# Mutating a minibinder against a periplasmic ABC-type domain

The surface this binder covers combines a ridge of aromatic and proline side chains, a basic lysine and arginine beside it, and a loop bearing an acidic aspartate. It belongs to the periplasmic component of an ABC-type amino acid transport/signal transduction system from Gammaproteobacteria.

Target sequence: MSSSIVRPFRSAFAVLFSFFLIAPPVASETLTVATGDWPPYVSPQLKHYGVTARIVKEAFEAAGDEVVFQFFPWKRTLLMSEEGLADASFPWSHKPEREAHHYYSDSIGRYGYVFFHLKTKTFEWRDLSDLRSLKVGGTNSYNYGDDFVNASKDGLFEIEWVHSDELNWRKMLAGRLDIFPSDVEAGYAELRDLFPAEQARRITHHPHPLKPLTTMHLLFSMEKPESLERLKRFNTGLQQLHAEGKIEQYLRESREGQYRLVSEEVREEGL

Starting minibinder, 81 residues: PDFEFQFNPYRYMSSPGPRNQAREFIRQALREQRAKGLLGKLSVEELFKKFLDYLGADEKKLSKEMYEKLFDMFKEVKKEF

Predicted structure:
């Protein structure tokens, strides 16, 4: 029986010491990411700062990075990433002036107009002429695009114009309106702000949008030498969120109103 | 989408959370103006016009009432500087 006590003690100490000296994987970075206020996508007034902000944060974390959000007016937000005063900014669609100064992530979401309707009033449509039998709403001064407005002027259907989306929702809940266009995420957010959950849940959207939805992206500054490697890690983390079903989960949670902070104004109005 | 990204002063003046965010935007602009040496050189109205530019606000689209509310808030926050 050799020096078993000495050998296990020295080996155990060396193993424990080697374990504590094992470097962590690739060094974690903390990025400064500029953004603005566009509920329910991103807002300092929402849990997780909104659904798109949550996706951005967790995609970075999945890749081993951390993020600090800074909130500015949108004009300043774009300048912050363009000039490298922040590492990145979001959310942005593709535009030539933005593409000239930034590397674009994969899509972090989409926005645009969809037709909202009661769950009990299903319909099928592909072309605007398919809407002719429906009571179609609209809000004055909104830009739905020329095709939608011209279809009404050409007599395919009549748009029932009102001065606010709230009136469109109230007409729909009363059965006096079949459809109207609203932003796919902002529409659900507005429903939760205006109505009890049981009333808001009566309404859904048709999967075929009024126009193809616009993709949103995280924009990395070309002024930062690290940006291409950071972009690759972010896209890998984003792909992991997609594979885990978290993107769809977070969108459902947002549409259900789970990111709202409690509002005394909504409770008092409900009296 | 371009309308969705424009500054909406009515949103920022309607409730406490958005108003606090508007005050923070004023602080951001004033820190930048101070770093440029402008606080001692320009009038409060000239500094406010630079703040409207910082916001990306189109002054022509502001009502007189909203302009005055924003200007009053700007003057209040400027006292911190």
């Amino acid at each position: 029986m050799s020096s078993s006590i000495v050998r296990p003690f020295r080996s155990a100490f060396a193993v424990l010491f080697s374990f504590f000296l094992i470097a962590p994987p690739v060094a974690s970075e903390t990025l400064t990411v500029a953004t603005g206020d566009w509920p329910p996508y991103v807002s300092p007034q929402l849990k997780h700062y909104g659904v798109t902000a949550r996706i951005v944060k967790e995609a970075f974390e999945a890749a081993g990075d951390e993020v600090v959000f800074q909130f500015f007016p949108w004009k300043r937000t774009l300048l912050m990433s363009e000039e490298g005063l922040a590492d990145a900014s979001f959310p942005w669609s593709h535009k030539p002036e933005r593409e000239a100064h930034h590397y674009y992530s994969d899509s972090i979401g989409r926005y645009g107009y969809v037709f909202f309707h009661l769950k009990t009033k299903t319909f099928e449509w592909r072309d605007l002429s398919d809407l002719r039998s429906l009571k179609v709403g609209g809000t004055n001064s909104y830009n739905y695009g020329d095709d939608f407005v011209n279809a009404s002027k050409d007599g395919l259907f009549e748009i029932e114009w009102v001065h606010s989306d709230e009136l469109n929702w109230r007409k729909m809940l009363a059965g006096r309106l079949d459809i109207f266009p609203s932003d796919v995420e902002a529409g659900y957010a507005e429903l939760r702000d205006l109505f009890p959950a049981e009333q808001a849940r009566r309404i859904t959207h048709h999967p075929h949008p009024l126009k193809p939805l616009t993709t949103m992206h995280l924009l990395f500054s070309m002024e930062k030498p690290e940006s291409l490697e950071r972009l690759k890690r972010f896209n890998t983390g984003l792909q992991q969120l997609h594979a885990e079903g978290k993107i769809e989960q977070y969108l459902r949670e947002s549409r259900e109103g789970q990111y709202r902070l409690v509002s005394e104004e909504v409770r008092e109005e409900g009296l | 989408p371009d309308f969705e990204f424009q500054f909406n002063p009515y949103r920022y003046m309607s409730s406490p959370g958005p108003r606090n965010q508007a005050r923070e935007f004023i602080r951001q602009a004033l820190r930048e103006q101070r770093a440029k040496g402008l606080l001692g050189k320009l009038s409060v109205e000239e500094l406010f016009k630079k703040f409207l530019d910082y916001l990306g606000a189109d002054e022509k689209k502001l009502s007189k009432e909203m302009y005055e509310k924003l200007f009053d808030m700007f003057k209040e926050v400027k006292k911190e500087f």

All structures and changes in binding described here are computed predictions, not measurements.

At the start, binder Phe25, Gln28, Tyr54 and Leu55 gather around the ridge at target Phe72 and Pro73. Binder Asp53 and Glu32 form salt bridges with target Lys75 and Arg76, respectively, while binder Arg11 and Tyr12 meet target Asp37. Each design is built from the running best and compared with it.

## Design 1: Phe3→His + Pro18→Lys

Binder Phe3, in a loop, has no stable partner, and Pro18, in helix 2, only grazes target Gln45. Predicted affinity increases, and this design becomes the running best.

Lys18 forms a salt bridge with target Asp37, which binder Arg11 gives up, and hydrogen-bonds to target Gln45. His3 merely brushes target Glu97 and Arg98, but binder Pro1 and Asp2 settle against target Pro91 and Lys95. Lysine's reach and charge plausibly suit the acidic loop, though either mutation could be responsible.

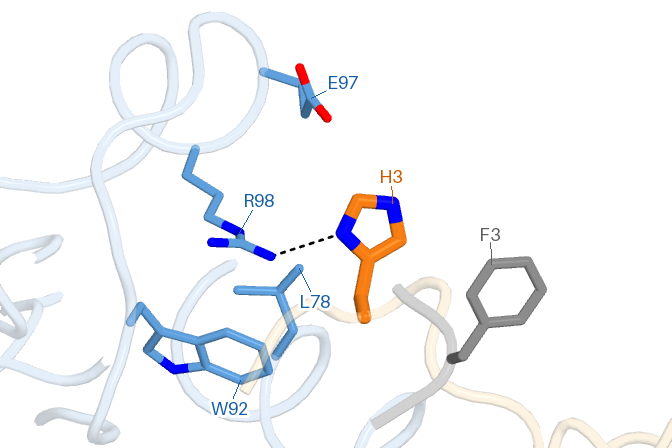
Phe3→His near target Trp92, Glu97 and Arg98, with the old side chain gray, the new one orange and target residues blue. Dashes in these pictures mark polar contacts in a single prediction; the text follows the consensus of the predictions, so the two can differ.

## Design 2: His3→Phe + Glu32→Tyr

Binder His3 lies at the edge of target Glu97 and Arg98, while Glu32, in helix 2, pairs with target Arg76. The design scores far below the running best.

Phe3 rests on target Trp38 and binder Asp2 gains a hydrogen bond to target Tyr111, but Tyr32 hardly reaches target Arg76. The lost charge pair may outweigh those gains, although the reversion at position 3 could also contribute.

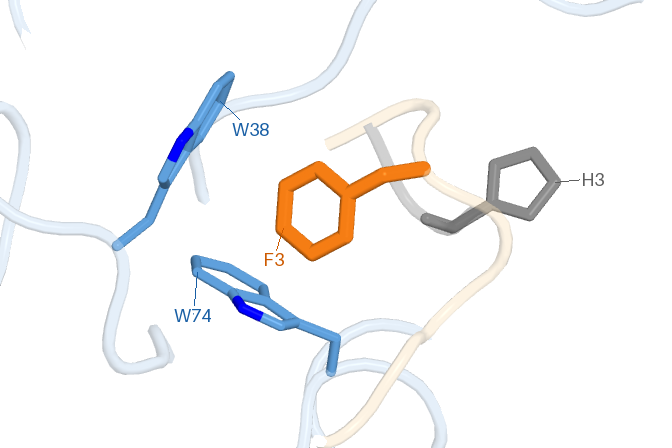
His3→Phe beside target Trp38 and Trp74.

## Design 3: Ser15→Thr + Phe25→Tyr

Binder Ser15 is a loop residue without a lasting contact, and Phe25, in helix 2, lies against target Phe72 and Pro73. Predicted affinity is essentially unchanged, so the running best stays.

Tyr25 keeps the ring packing and adds a hydrogen bond to the backbone of target Phe72. Thr15 skims target Glu264, Val266 and Arg267, and binder Pro1 leaves target Pro91. A new hydrogen bond need not pay off, perhaps because its partners must first shed water.

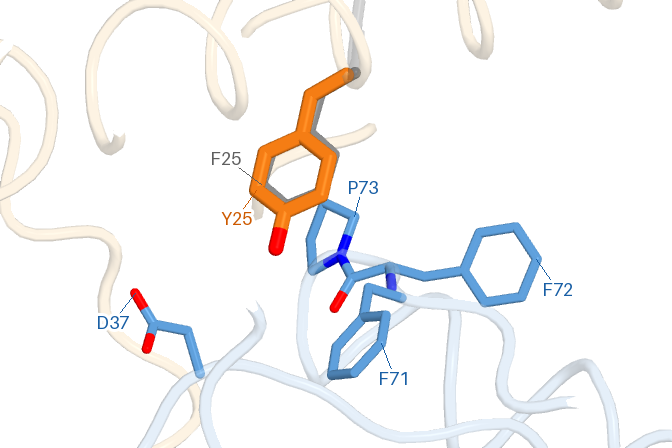
Phe25→Tyr with target Phe71, Phe72 and Pro73.

## Design 4: His3→Tyr + Tyr12→Arg + Gln21→Phe + Gln28→Phe

Binder His3, Tyr12 and Gln21 make only glancing contacts, near target Arg98, Asp37 and Gln45 respectively. Binder Gln28 hydrogen-bonds to the backbone of target Phe71 and leans on Phe72. Predicted affinity decreases sharply.

The binder cannot be placed reliably, so its new contacts are unknown. Phenylalanine cannot supply the side-chain hydrogen bonding of Gln28, which is one possible cause among several.

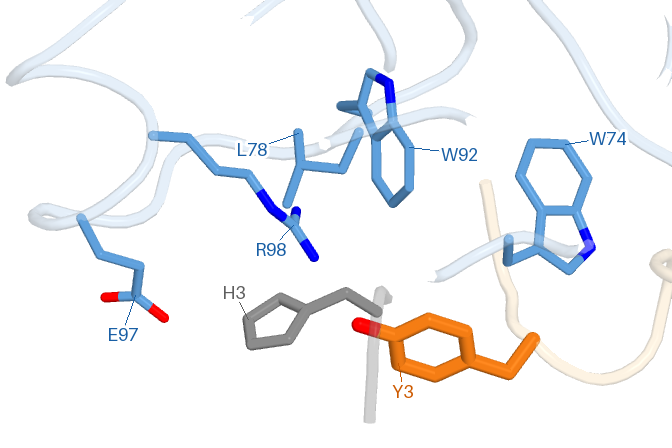
His3→Tyr overlaid on the earlier pose, near target Trp74, Trp92, Glu97 and Arg98.

## Design 5: Ser15→Thr + Phe25→Tyr + Lys61→Tyr + Lys69→Arg

Of these binder residues, only Phe25 has steady partners, target Phe72 and Pro73. Ser15 and Lys61 sit in loops, and Lys69 in helix 4. The combination scores above the running best, and all four mutations are carried forward.

The binder shifts. Tyr61 lies on target Asn140 and Ser141, Arg69 pairs with target Glu268, and Thr15 hydrogen-bonds to target Glu265, while Tyr25 stays on the ridge. Binder His3 reaches target Tyr113, and binder Asn8 and Tyr10 engage target His163. Since the first two mutations were neutral in design 3, the gain probably needs Tyr61, Arg69 or both, which extend the footprint.

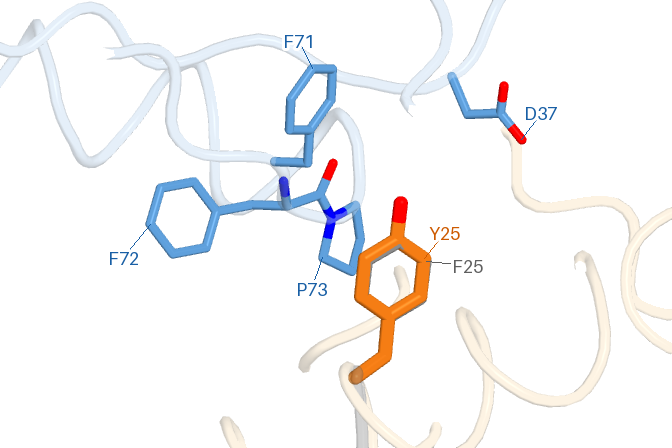
Phe25→Tyr among target Asp37, Phe71, Phe72 and Pro73, with the old binder overlaid on the new pose.

## Design 6: Phe5→Gly + Asp72→Asn

Binder Phe5, in the N-terminal loop, rests against target Lys75, whereas Asp72, in helix 4, has no regular partner. Predicted affinity increases, making this the running best.

Neither new residue holds a contact with the target, so the contacts do not explain the gain. A more flexible loop or the removal of a negative charge might help.

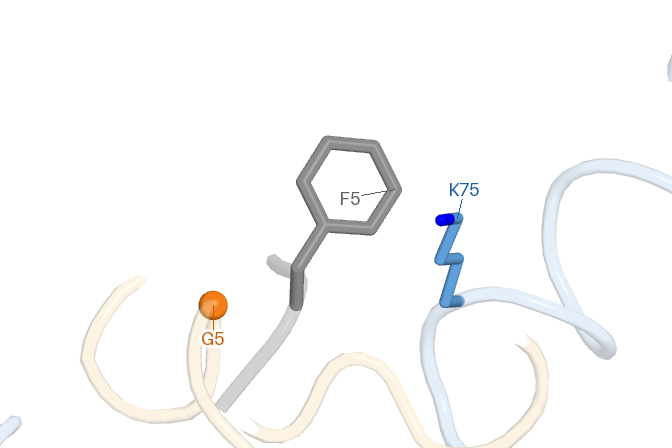
Phe5→Gly next to target Lys75.

## Design 7: Thr15→Asp + Gly17→Arg + Lys18→Tyr + Tyr61→Asn

Binder Thr15 and the backbone of Gly17 hydrogen-bond to target Glu265. Lys18 holds target Asp37 and Gln45, and Tyr61 covers target Asn140 and Ser141. This design scores far below the running best.

In a shifted pose, Asp15 and Asn61 are disengaged, Arg17 only brushes the target, and Tyr18 touches target Asp37 and Gln45 without lysine's polar bonds. Losing that salt bridge and placing aspartate near a glutamate-rich loop are both plausible costs.

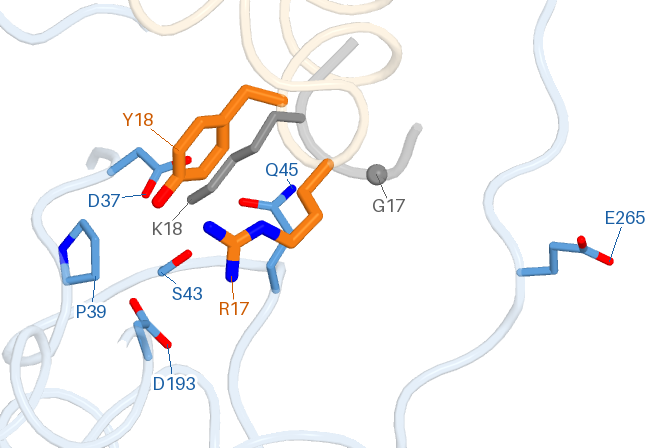
Lys18→Tyr and Gly17→Arg with target Asp37, Gln45, Asp193 and Glu265.

## Design 8: Gln6→Leu + Met13→Tyr + Tyr54→Met + Tyr61→Asn

Binder Gln6 and Tyr61 touch target Ser141, Met13 grazes target Glu268 and Leu271, and Tyr54, in helix 3, lies on target Pro73 and Arg76. A large decrease in predicted affinity follows.

No dependable pose emerges. Aromatic rings offer broad, rigid packing surfaces, so removing them at binder positions 54 and 61 may loosen separate parts of the interface at once.

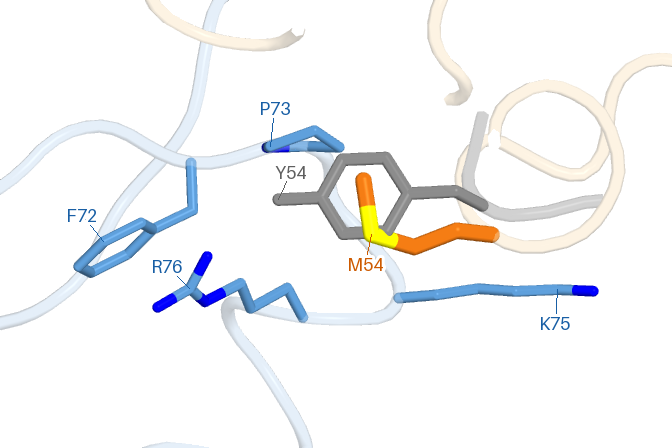
Tyr54→Met near target Pro73, Lys75 and Arg76.

## Design 9: Pro16→Tyr + Asp53→Trp

Binder Pro16 begins helix 2 against target Glu265. Asp53, in helix 3, holds target Lys75 through a salt bridge and a backbone hydrogen bond. The pair scores far below the running best.

The binder moves, with Tyr16 lying along target Arg267 to Glu269 and Trp53 simply resting on target Lys75. Contacts with target His163 disappear. Added bulk seems a poor substitute for complementary charge, though losing proline's rigidity may matter too.

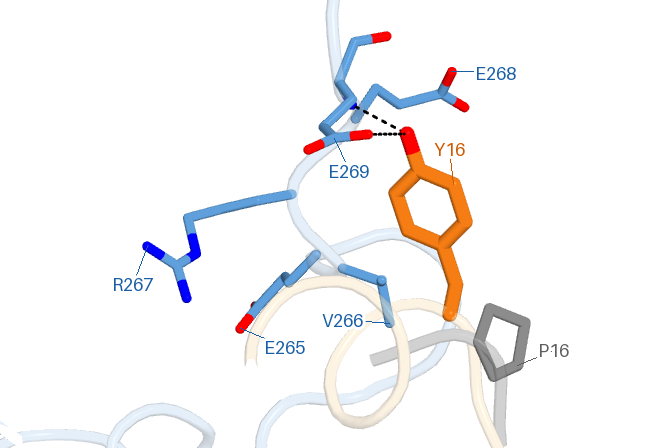
Pro16→Tyr alongside target Glu265 through Glu269.

## Design 10: Asp2→Pro + Arg11→Leu + Tyr12→Thr + Tyr54→Phe

Binder Asp2 hydrogen-bonds to target Ser93 and Tyr111 and pairs with target Lys95 and Arg98. In helix 1, Arg11 pairs with target Glu190 and Tyr12 touches target Asp37, while Tyr54 sits on the ridge. Predicted affinity decreases steeply.

The pose changes, and Pro2 meets target Trp38 while Leu11 and Thr12 lose touch. Phe54 retains tyrosine's packing, so the lost polar network is the likelier cause.

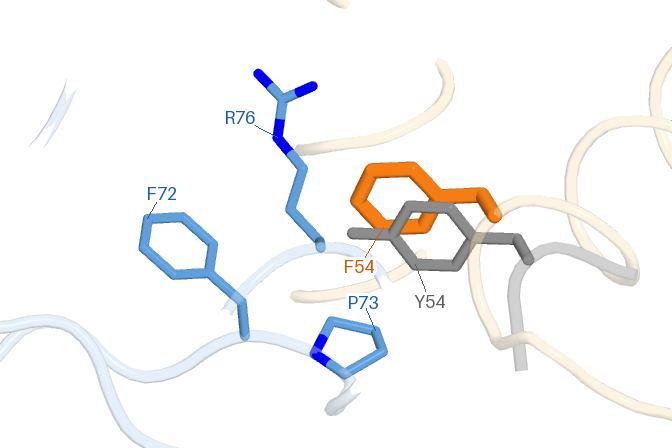
Tyr54→Phe with target Phe72, Pro73 and Arg76.

## Design 11: Gln28→Gly + Arg69→Phe

Binder Gln28, in helix 2, engages the target strand at Phe71 and Phe72, and Arg69 pairs with target Glu268. The result scores far below the running best.

Neither replacement keeps a partner, and binder Thr15 loses its hydrogen bond to target Glu265. Glycine has no side chain to reach the strand and phenylalanine has no charge, so both may contribute.

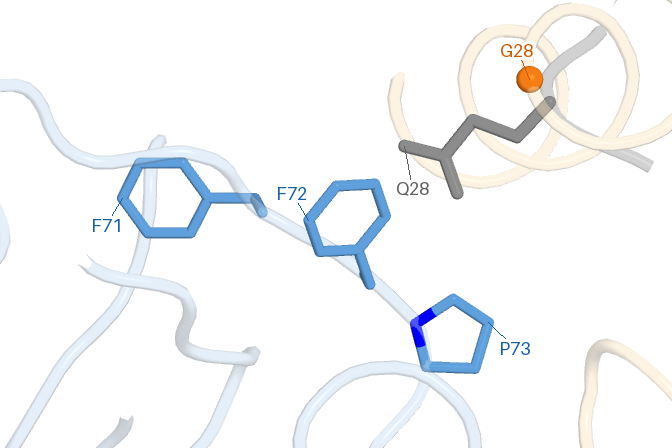
Gln28→Gly beside target Phe71, Phe72 and Pro73.

## Design 12: Gln28→Ile + Tyr54→Met

Binder Gln28 meets target Phe71 and Phe72, and Tyr54 covers neighboring target Pro73 and Arg76. Here predicted affinity decreases greatly.

The binder's placement is too uncertain to read contacts from. Removing an amide and an aromatic ring together probably weakens the modelled grip on the ridge.

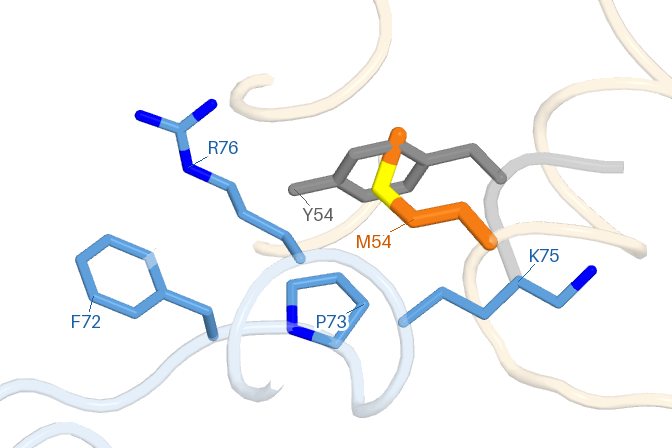
Tyr54→Met with target Phe72, Pro73, Lys75 and Arg76.

## Design 13: Gln6→Leu + Tyr12→Asn + Ser14→Lys + Tyr54→Trp

Binder Gln6 touches target Ser141, Tyr12 touches target Asp37, and Tyr54 lies on the ridge. Ser14, in helix 1, hydrogen-bonds to target Arg267 and, backbone to backbone, to Glu268. The design scores far below the running best.

Trp54 still covers target Pro73 and Arg76, but the other new residues disengage. Lysine may be too long for serine's site, and its charge could repel target Arg267.

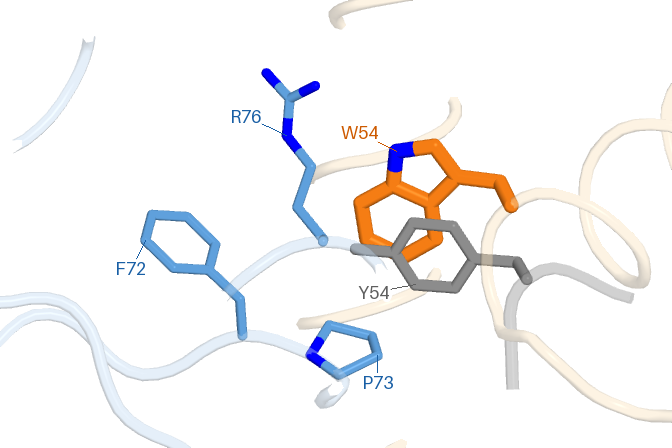
Tyr54→Trp near target Phe72, Pro73 and Arg76.

## Design 14: Asp2→Glu + Tyr12→Leu + Tyr25→Met + Tyr61→Phe

Binder Asp2 bonds to target Ser93, Lys95, Arg98 and Tyr111. The three tyrosines lie, in order, at target Asp37, the ridge, and target Asn140 and Ser141. Predicted affinity decreases by a wide margin.

Glu2 keeps the salt bridges but loses the hydrogen bonds. Met25 retains only target Pro73, and Leu12 and Phe61 have no stable partners. Side-chain length and hydroxyl groups may therefore matter, though no mutation is tested alone.

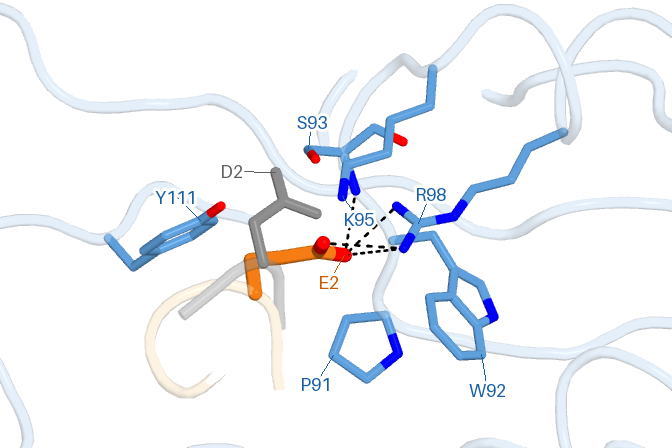
Asp2→Glu among target Ser93, Lys95, Arg98 and Tyr111.

## Design 15: His3→Asn + Gln21→Val

Binder His3 now nestles against target Trp38 and Tyr113, while Gln21, in helix 2, skims target Pro44, Gln45 and Phe71. This design scores below the running best.

Asn3 loses the aromatic contacts. Val21 touches target Asp37 and Gln45, but binder Lys18 loses its hydrogen bond to the latter, and the contacts with target His163 vanish. The new packing apparently does not repay these losses.

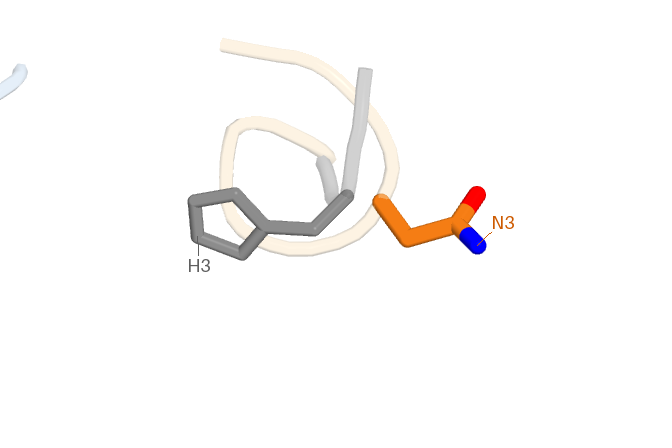
His3→Asn, with no target residue close enough to draw.

## What the predictions favor

The best design overall is design 6, which scores far above the start. It carries Phe3→His + Phe5→Gly + Ser15→Thr + Pro18→Lys + Phe25→Tyr + Lys61→Tyr + Lys69→Arg + Asp72→Asn, and its interface is predicted with confidence.

Final sequence: PDHEGQFNPYRYMSTPGKRNQAREYIRQALREQRAKGLLGKLSVEELFKKFLDYLGADEKYLSKEMYERLFNMFKEVKKEF

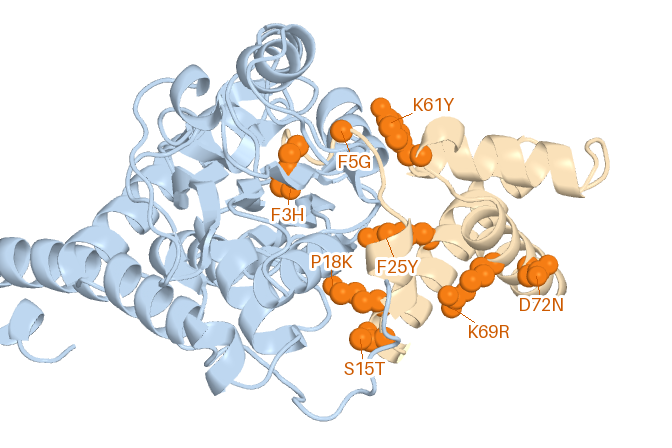
The final complex, with the target pale blue, the binder pale orange and side chains that differ from the start as orange spheres.

Because mutations always came in groups, preferences at single positions are inferences. On the ridge around target Phe72 and Pro73, the predictions favor aromatic rings at binder positions 25 and 54, with a glutamine at 28 to bond to the target backbone.

Around that core, they favor matched charges: binder Asp2 with target Lys95 and Arg98, binder Glu32 and Asp53 with target Arg76 and Lys75, and binder Arg11, Lys18 and Arg69 with target Glu190, Asp37 and Glu268. Compact residues at binder positions 14 to 17 suit the target's acidic C-terminal loop, and histidine at 3 and tyrosines at 12 and 61 complete the footprint.

The predictions argue against trading salt bridges for hydrophobic bulk, stripping rings or the amide from the ridge contacts, and enlarging those compact residues. They also disfavor changes that pull binder Asn8 and Tyr10 off target His163, a loss shared by many designs with lower predicted affinity.